Shaping a nanobody against a DUF4369 protein

The target is a DUF4369 domain-containing protein from Flavobacteriaceae. Its binding site consists of strands and adjoining loops that mix aromatic, aliphatic and charged side chains.

Target sequence: MNRKVLILILGILILSNCKQNDGIEYSFEDVQVNKSDYYLTLPIGIEKNQIDSYEEGFYQYFIYSDKSYVAILRGGNATLELPKNENSETHSREQSVDRIRMIYGNVKTERKAEFDKAFDLMNENGLKKK

Starting nanobody: QVQLVESGGGSVQAGGSLRLSCAASGNTSSLYSMGWFRQGPGKEREGVASINLELGLKYYTDSVKGRFTISQDNAKNTIYLQMNSLKPEDTAMYFCAGRLGSGGSPDKPSSYDYWGRGTQVTVSS

All structures and outcomes here come from computation, not experiment. Numbering runs sequentially along each chain, with no antibody scheme, and residues belong to the binder unless marked as the target's. Each step is made from the best design so far and compared with it, and only improvements carry forward.

Problem: Is predicted binding lower or higher after L55->Y/S102->G?

Solution: Lower. In CDR2, L55 rests against target Y61, I63 and Y69. Tyrosine keeps only target I63, and neighbouring E54 loses its salt bridges to target K48 and K67, suggesting that the ring fits poorly. In CDR3, glycine also gives up packing against target Q50.

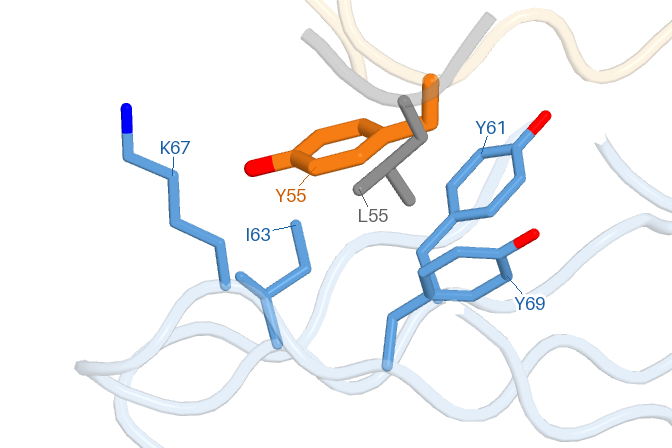
L55->Y near target Y61, I63, K67 and Y69, with the old side chain gray, the new one orange and target residues blue. Only one of the repeated predictions is pictured each time, with dashes for its possible hydrogen bonds; only those that persist from model to model count as bonds in the text.

Problem: What does Y32->G/Y59->S/S105->N do to computed affinity?

Solution: It reduces it. Y32 in CDR1 contacts target Q50 and D52, Y59 in CDR2 meets target A78, and S105 in CDR3 hydrogen-bonds to the backbone of target S53. The variant cannot be placed reliably, so blaming the two lost rings is only a guess.

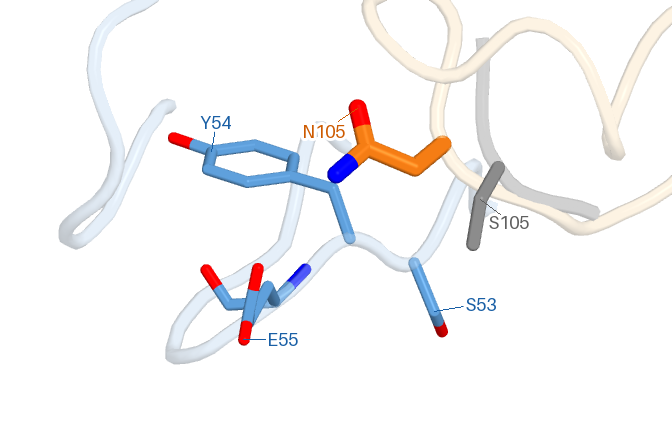
S105->N beside target S53, Y54 and E55.

Problem: Would you expect G56->P/S105->R/P106->L to help this binder engage the target?

Solution: No, it is predicted to hinder engagement. G56 in CDR2 and P106 in CDR3 only graze the target, but moving prolines in and out may reshape both loops. With no dependable pose, the new contacts are unknown.

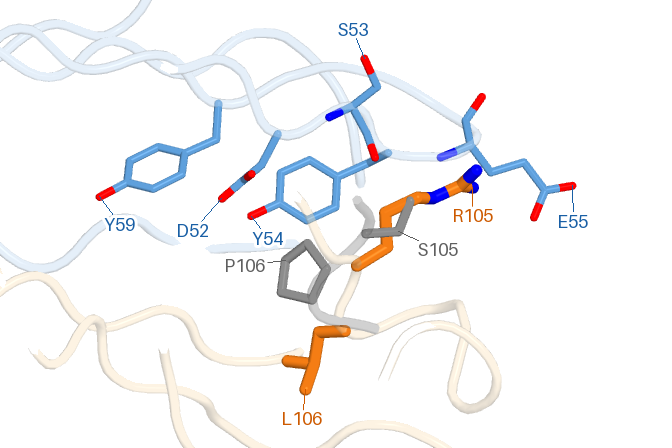
S105->R/P106->L near target D52, S53, Y54 and E55.

Problem: How does modelled binding shift, if at all, with Y32->N/N52->P/P106->V?

Solution: It shifts downward. V106 gains a backbone hydrogen bond with target S53, but N32 loses tyrosine's hold on target D52, and L57 leaves target Y69 and P83. Position 52 in CDR2 merely brushes target Y61 either way. The losses seem to outweigh the gains.

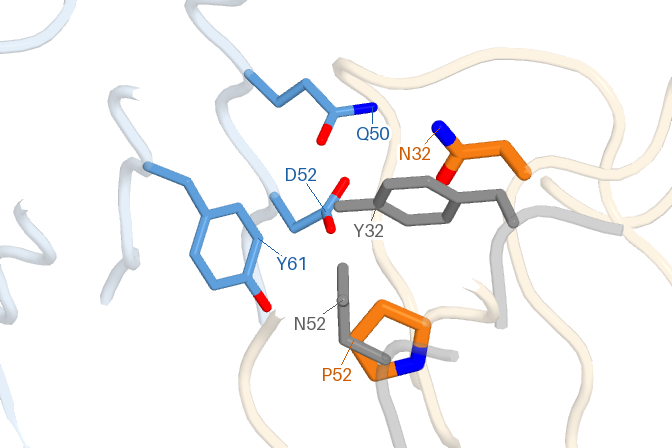
Y32->N/N52->P with target Q50, D52 and Y61.

Problem: Is predicted binding lower or higher after Y32->N/L55->I/S105->R?

Solution: Much higher, and this becomes the best design so far. N32 hydrogen-bonds to target Y61, I55 keeps leucine's partners, and R105 lies along target S53 and Y54. The pose shifts, bringing Y59 against target Y54 and pairing the backbone of K58 with target T79. The new fit may explain the gain, though no single replacement can claim it.

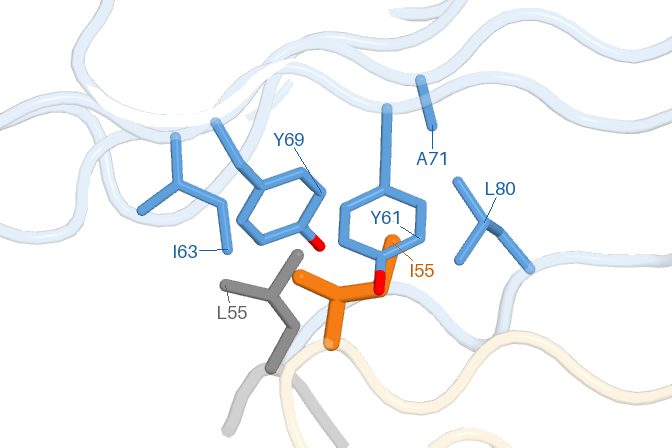
L55->I among target Y61, I63 and Y69.

Problem: What does N52->P/R105->S do to expected affinity?

Solution: It reduces it sharply. Proline cannot make asparagine's hydrogen bond to target Y61, and serine trades packing on target S53 and Y54 for a hydrogen bond. The binder moves and loses backbone pairing with target N77 and T79, a plausible cost.

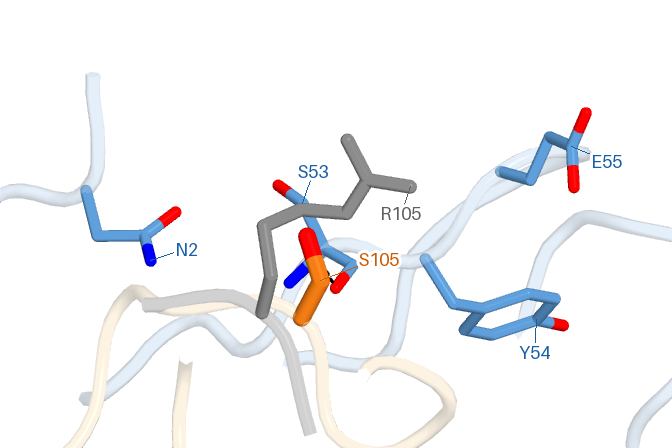
R105->S beside target S53, Y54 and E55.

Problem: Would you expect Y59->F/R105->L to help engagement?

Solution: No, it is predicted to hinder it greatly. Both positions leave target Y54: F59 meets target Y59, A78 and L80, while L105 meets target G57. Backbone pairing slides from target N77 and T79 to target T79 and E81. The lost hydroxyl or charge may help set the earlier alignment.

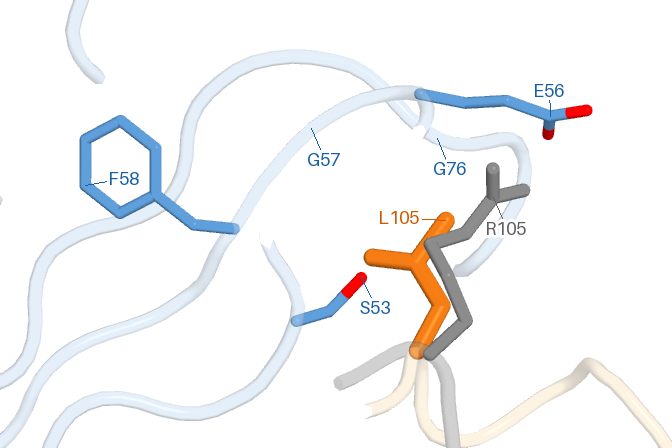
R105->L near target S53, E56 and G57, with the old binder laid onto the new pose.

Problem: How does computed binding shift with Y59->S/G104->S?

Solution: Downward. S59 appears too short to cover target Y54, and S104 in CDR3 loses glycine's backbone hydrogen bonds to target D52 and S53. The pairing of K58 and Y60 slides toward target E81 again.

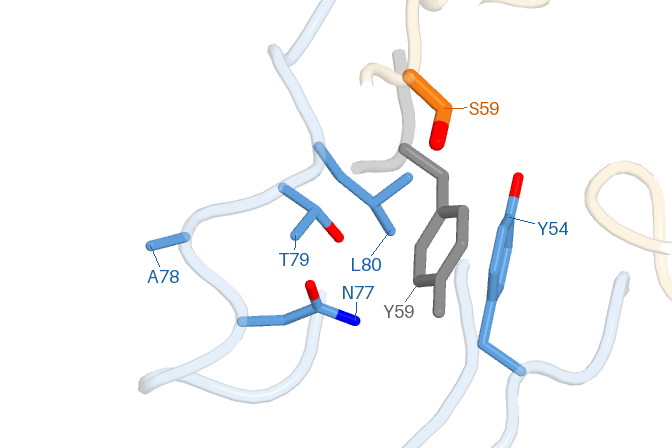
Y59->S with target Y54, N77, T79 and L80.

Problem: Is modelled binding lower or higher after Y59->Q/G103->Y/R105->S?

Solution: Much lower. The backbone of G103 in CDR3 bonds to target I51 and D52, whereas tyrosine makes no lasting contact, perhaps for lack of room. Q59 leaves target Y54 and N77 for target L80. S105 still reaches target S53 and Y54, but the pose shifts and the pairing slides.

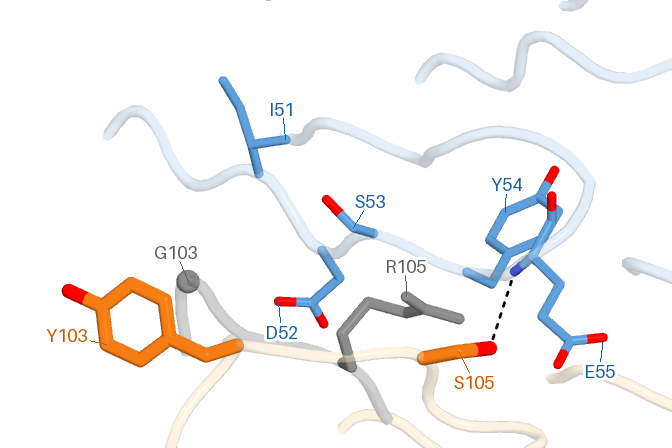
G103->Y/R105->S along target I51, D52, S53 and Y54.

Problem: What does N52->V/P106->V do to predicted affinity?

Solution: It raises it greatly, and both valines join the best design so far. V52 swaps a hydrogen bond for nonpolar contact with target Y59 and Y61. V106 sits against target Y54 and pairs with the backbone of target S53, plausibly through the amide hydrogen that proline lacks. E54 also regains target K67. P106->V appeared in an earlier losing step, so context probably matters.

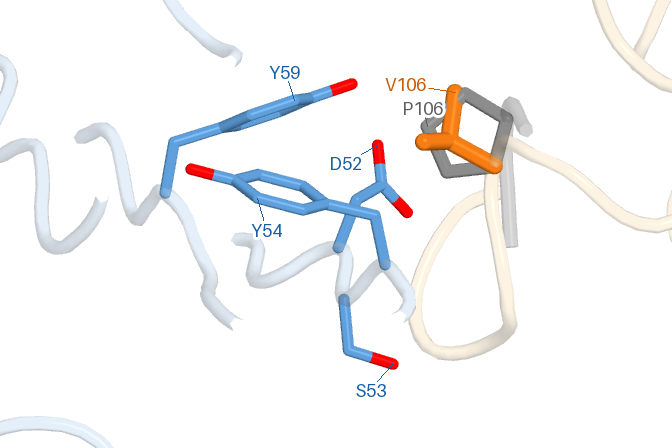
P106->V with target D52, S53, Y54 and Y59.

Problem: Would you expect T28->V/R99->K/G104->S to help engagement?

Solution: No, predicted engagement is about the same, so none is kept. Position 28 in CDR1 has no stable contact, lysine preserves the CDR3 salt bridge to target D52, and this time S104 retains backbone pairing with target S53.

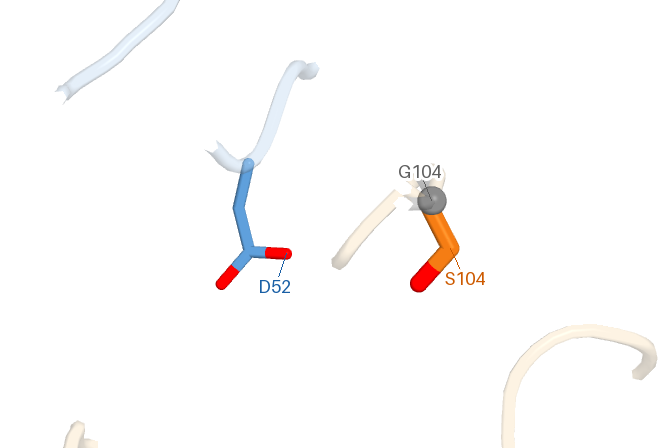
G104->S next to target D52.

Problem: How does expected binding shift with I55->L/D107->Q?

Solution: Steeply downward. Leucine touches the same residues as isoleucine. In CDR3, Q107 removes a like charge near target E55 but loses the hydrogen bond to that residue's backbone, while R105 comes off target Y54. These contacts only partly explain so large a drop.

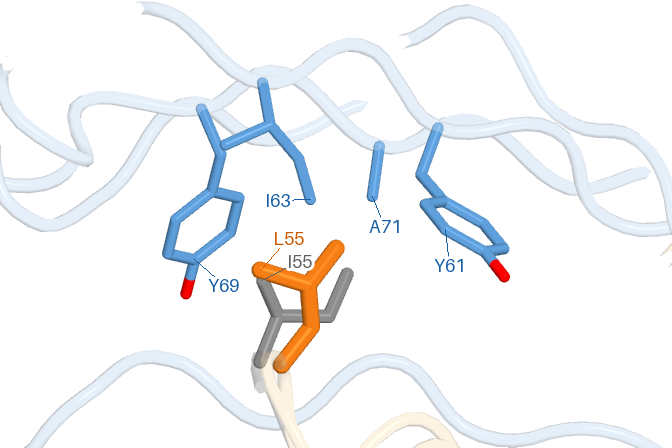
I55->L among target Y61, I63, Y69 and A71.

Problem: Is computed binding lower or higher after L57->V/K58->Y?

Solution: Much lower. These CDR2 positions keep their contacts and add packing against target L80 and E81, while Y60 loses a hydrogen bond to target N77. The contacts offer no clear reason for a fall this size.

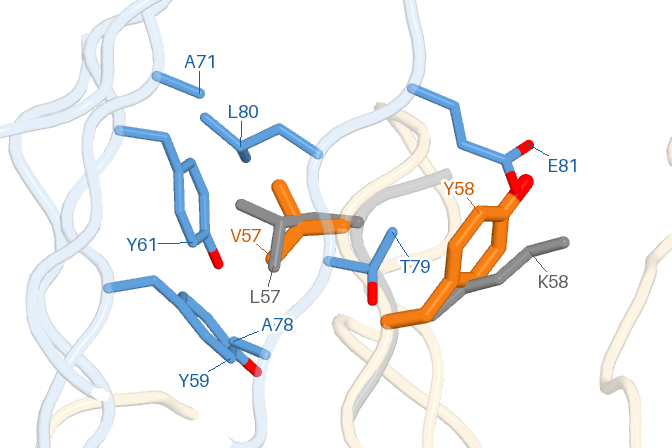
L57->V/K58->Y with target Y59, T79, L80 and E81.

Problem: What does L57->F/G103->K do to modelled affinity?

Solution: It reduces it greatly. F57 spreads beyond target Y59 to target A71, L73 and L80 through P83, yet backbone pairing with target N77 and T79 breaks. K103 loses glycine's bonds to target I51 and D52. Extra packing apparently cannot make up for those backbone bonds.

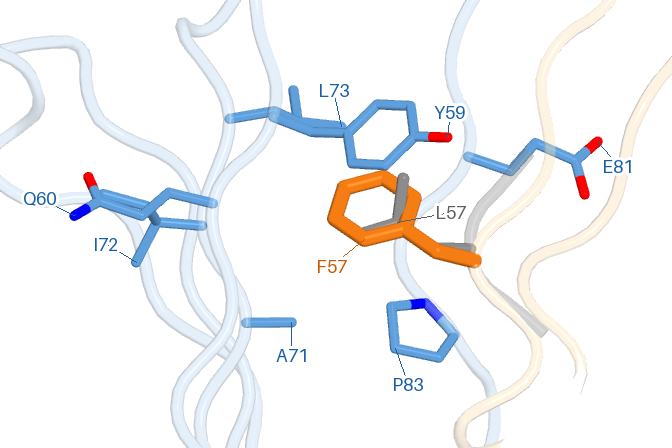
L57->F near target Y59, A71, L73 and P83.

Problem: Would you expect E54->D/I55->Y to help engagement?

Solution: No, it is predicted to hinder it severely. Aspartate, one carbon shorter, loses both salt bridges to target K48 and K67, and Y55 loses target Y61. Short reach may matter, but those bridges also vanished when Y55 appeared beside glutamate.

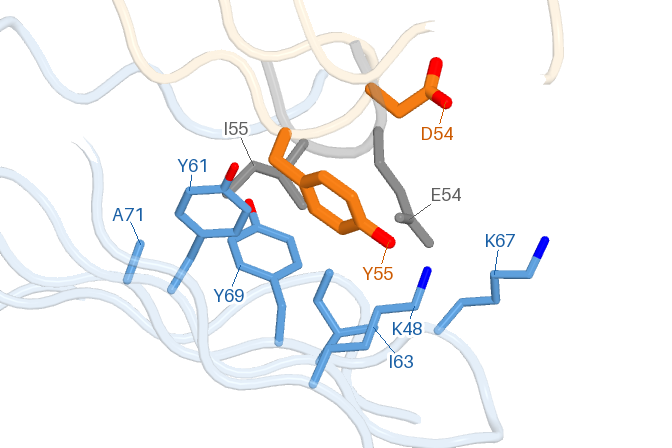
E54->D/I55->Y with target K48, Y61, I63, K67 and Y69.

The best design overall carries Y32->N/N52->V/L55->I/S105->R/P106->V. It is predicted to bind far better than the start, with a confidently modelled interface.

Final sequence: QVQLVESGGGSVQAGGSLRLSCAASGNTSSLNSMGWFRQGPGKEREGVASIVLEIGLKYYTDSVKGRFTISQDNAKNTIYLQMNSLKPEDTAMYFCAGRLGSGGRVDKPSSYDYWGRGTQVTVSS

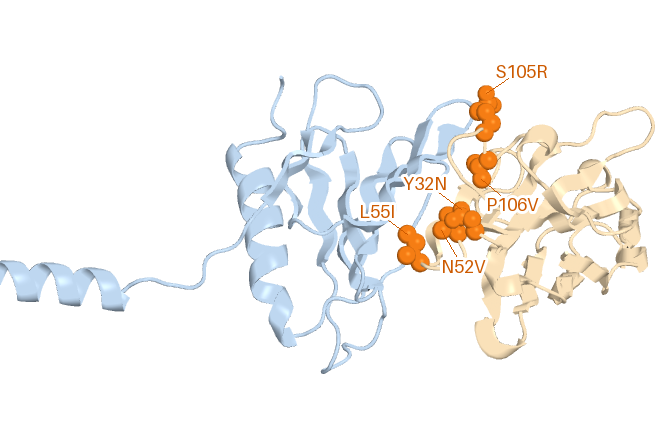
The final complex, with the target pale blue, the binder pale orange and side chains that differ from the start as orange spheres.

What, then, does this target want? The predictions favor backbone pairing along two stretches: G103, G104 and V106 with target I51 to S53, and K58 and Y60 with target T79 and N77. They favor modest aliphatic side chains, V52, I55 and L57, against target Y59, Y61, I63 and Y69, with polar N32 bonding to target Y61. Y59, R105, V106 and D107 gather around target Y54. The favored charges are a long acid at 54 for target K48 and K67, arginine or lysine at 99 for target D52, and arginine at 105 for target E55.

The predictions disfavor aromatic rings at 55, 57 and 58, proline at 52, large side chains at 103, and giving up Y59 or R105, although each was tested only alongside other replacements. Above all, they favor preserving the backbone alignment over simply adding contacts.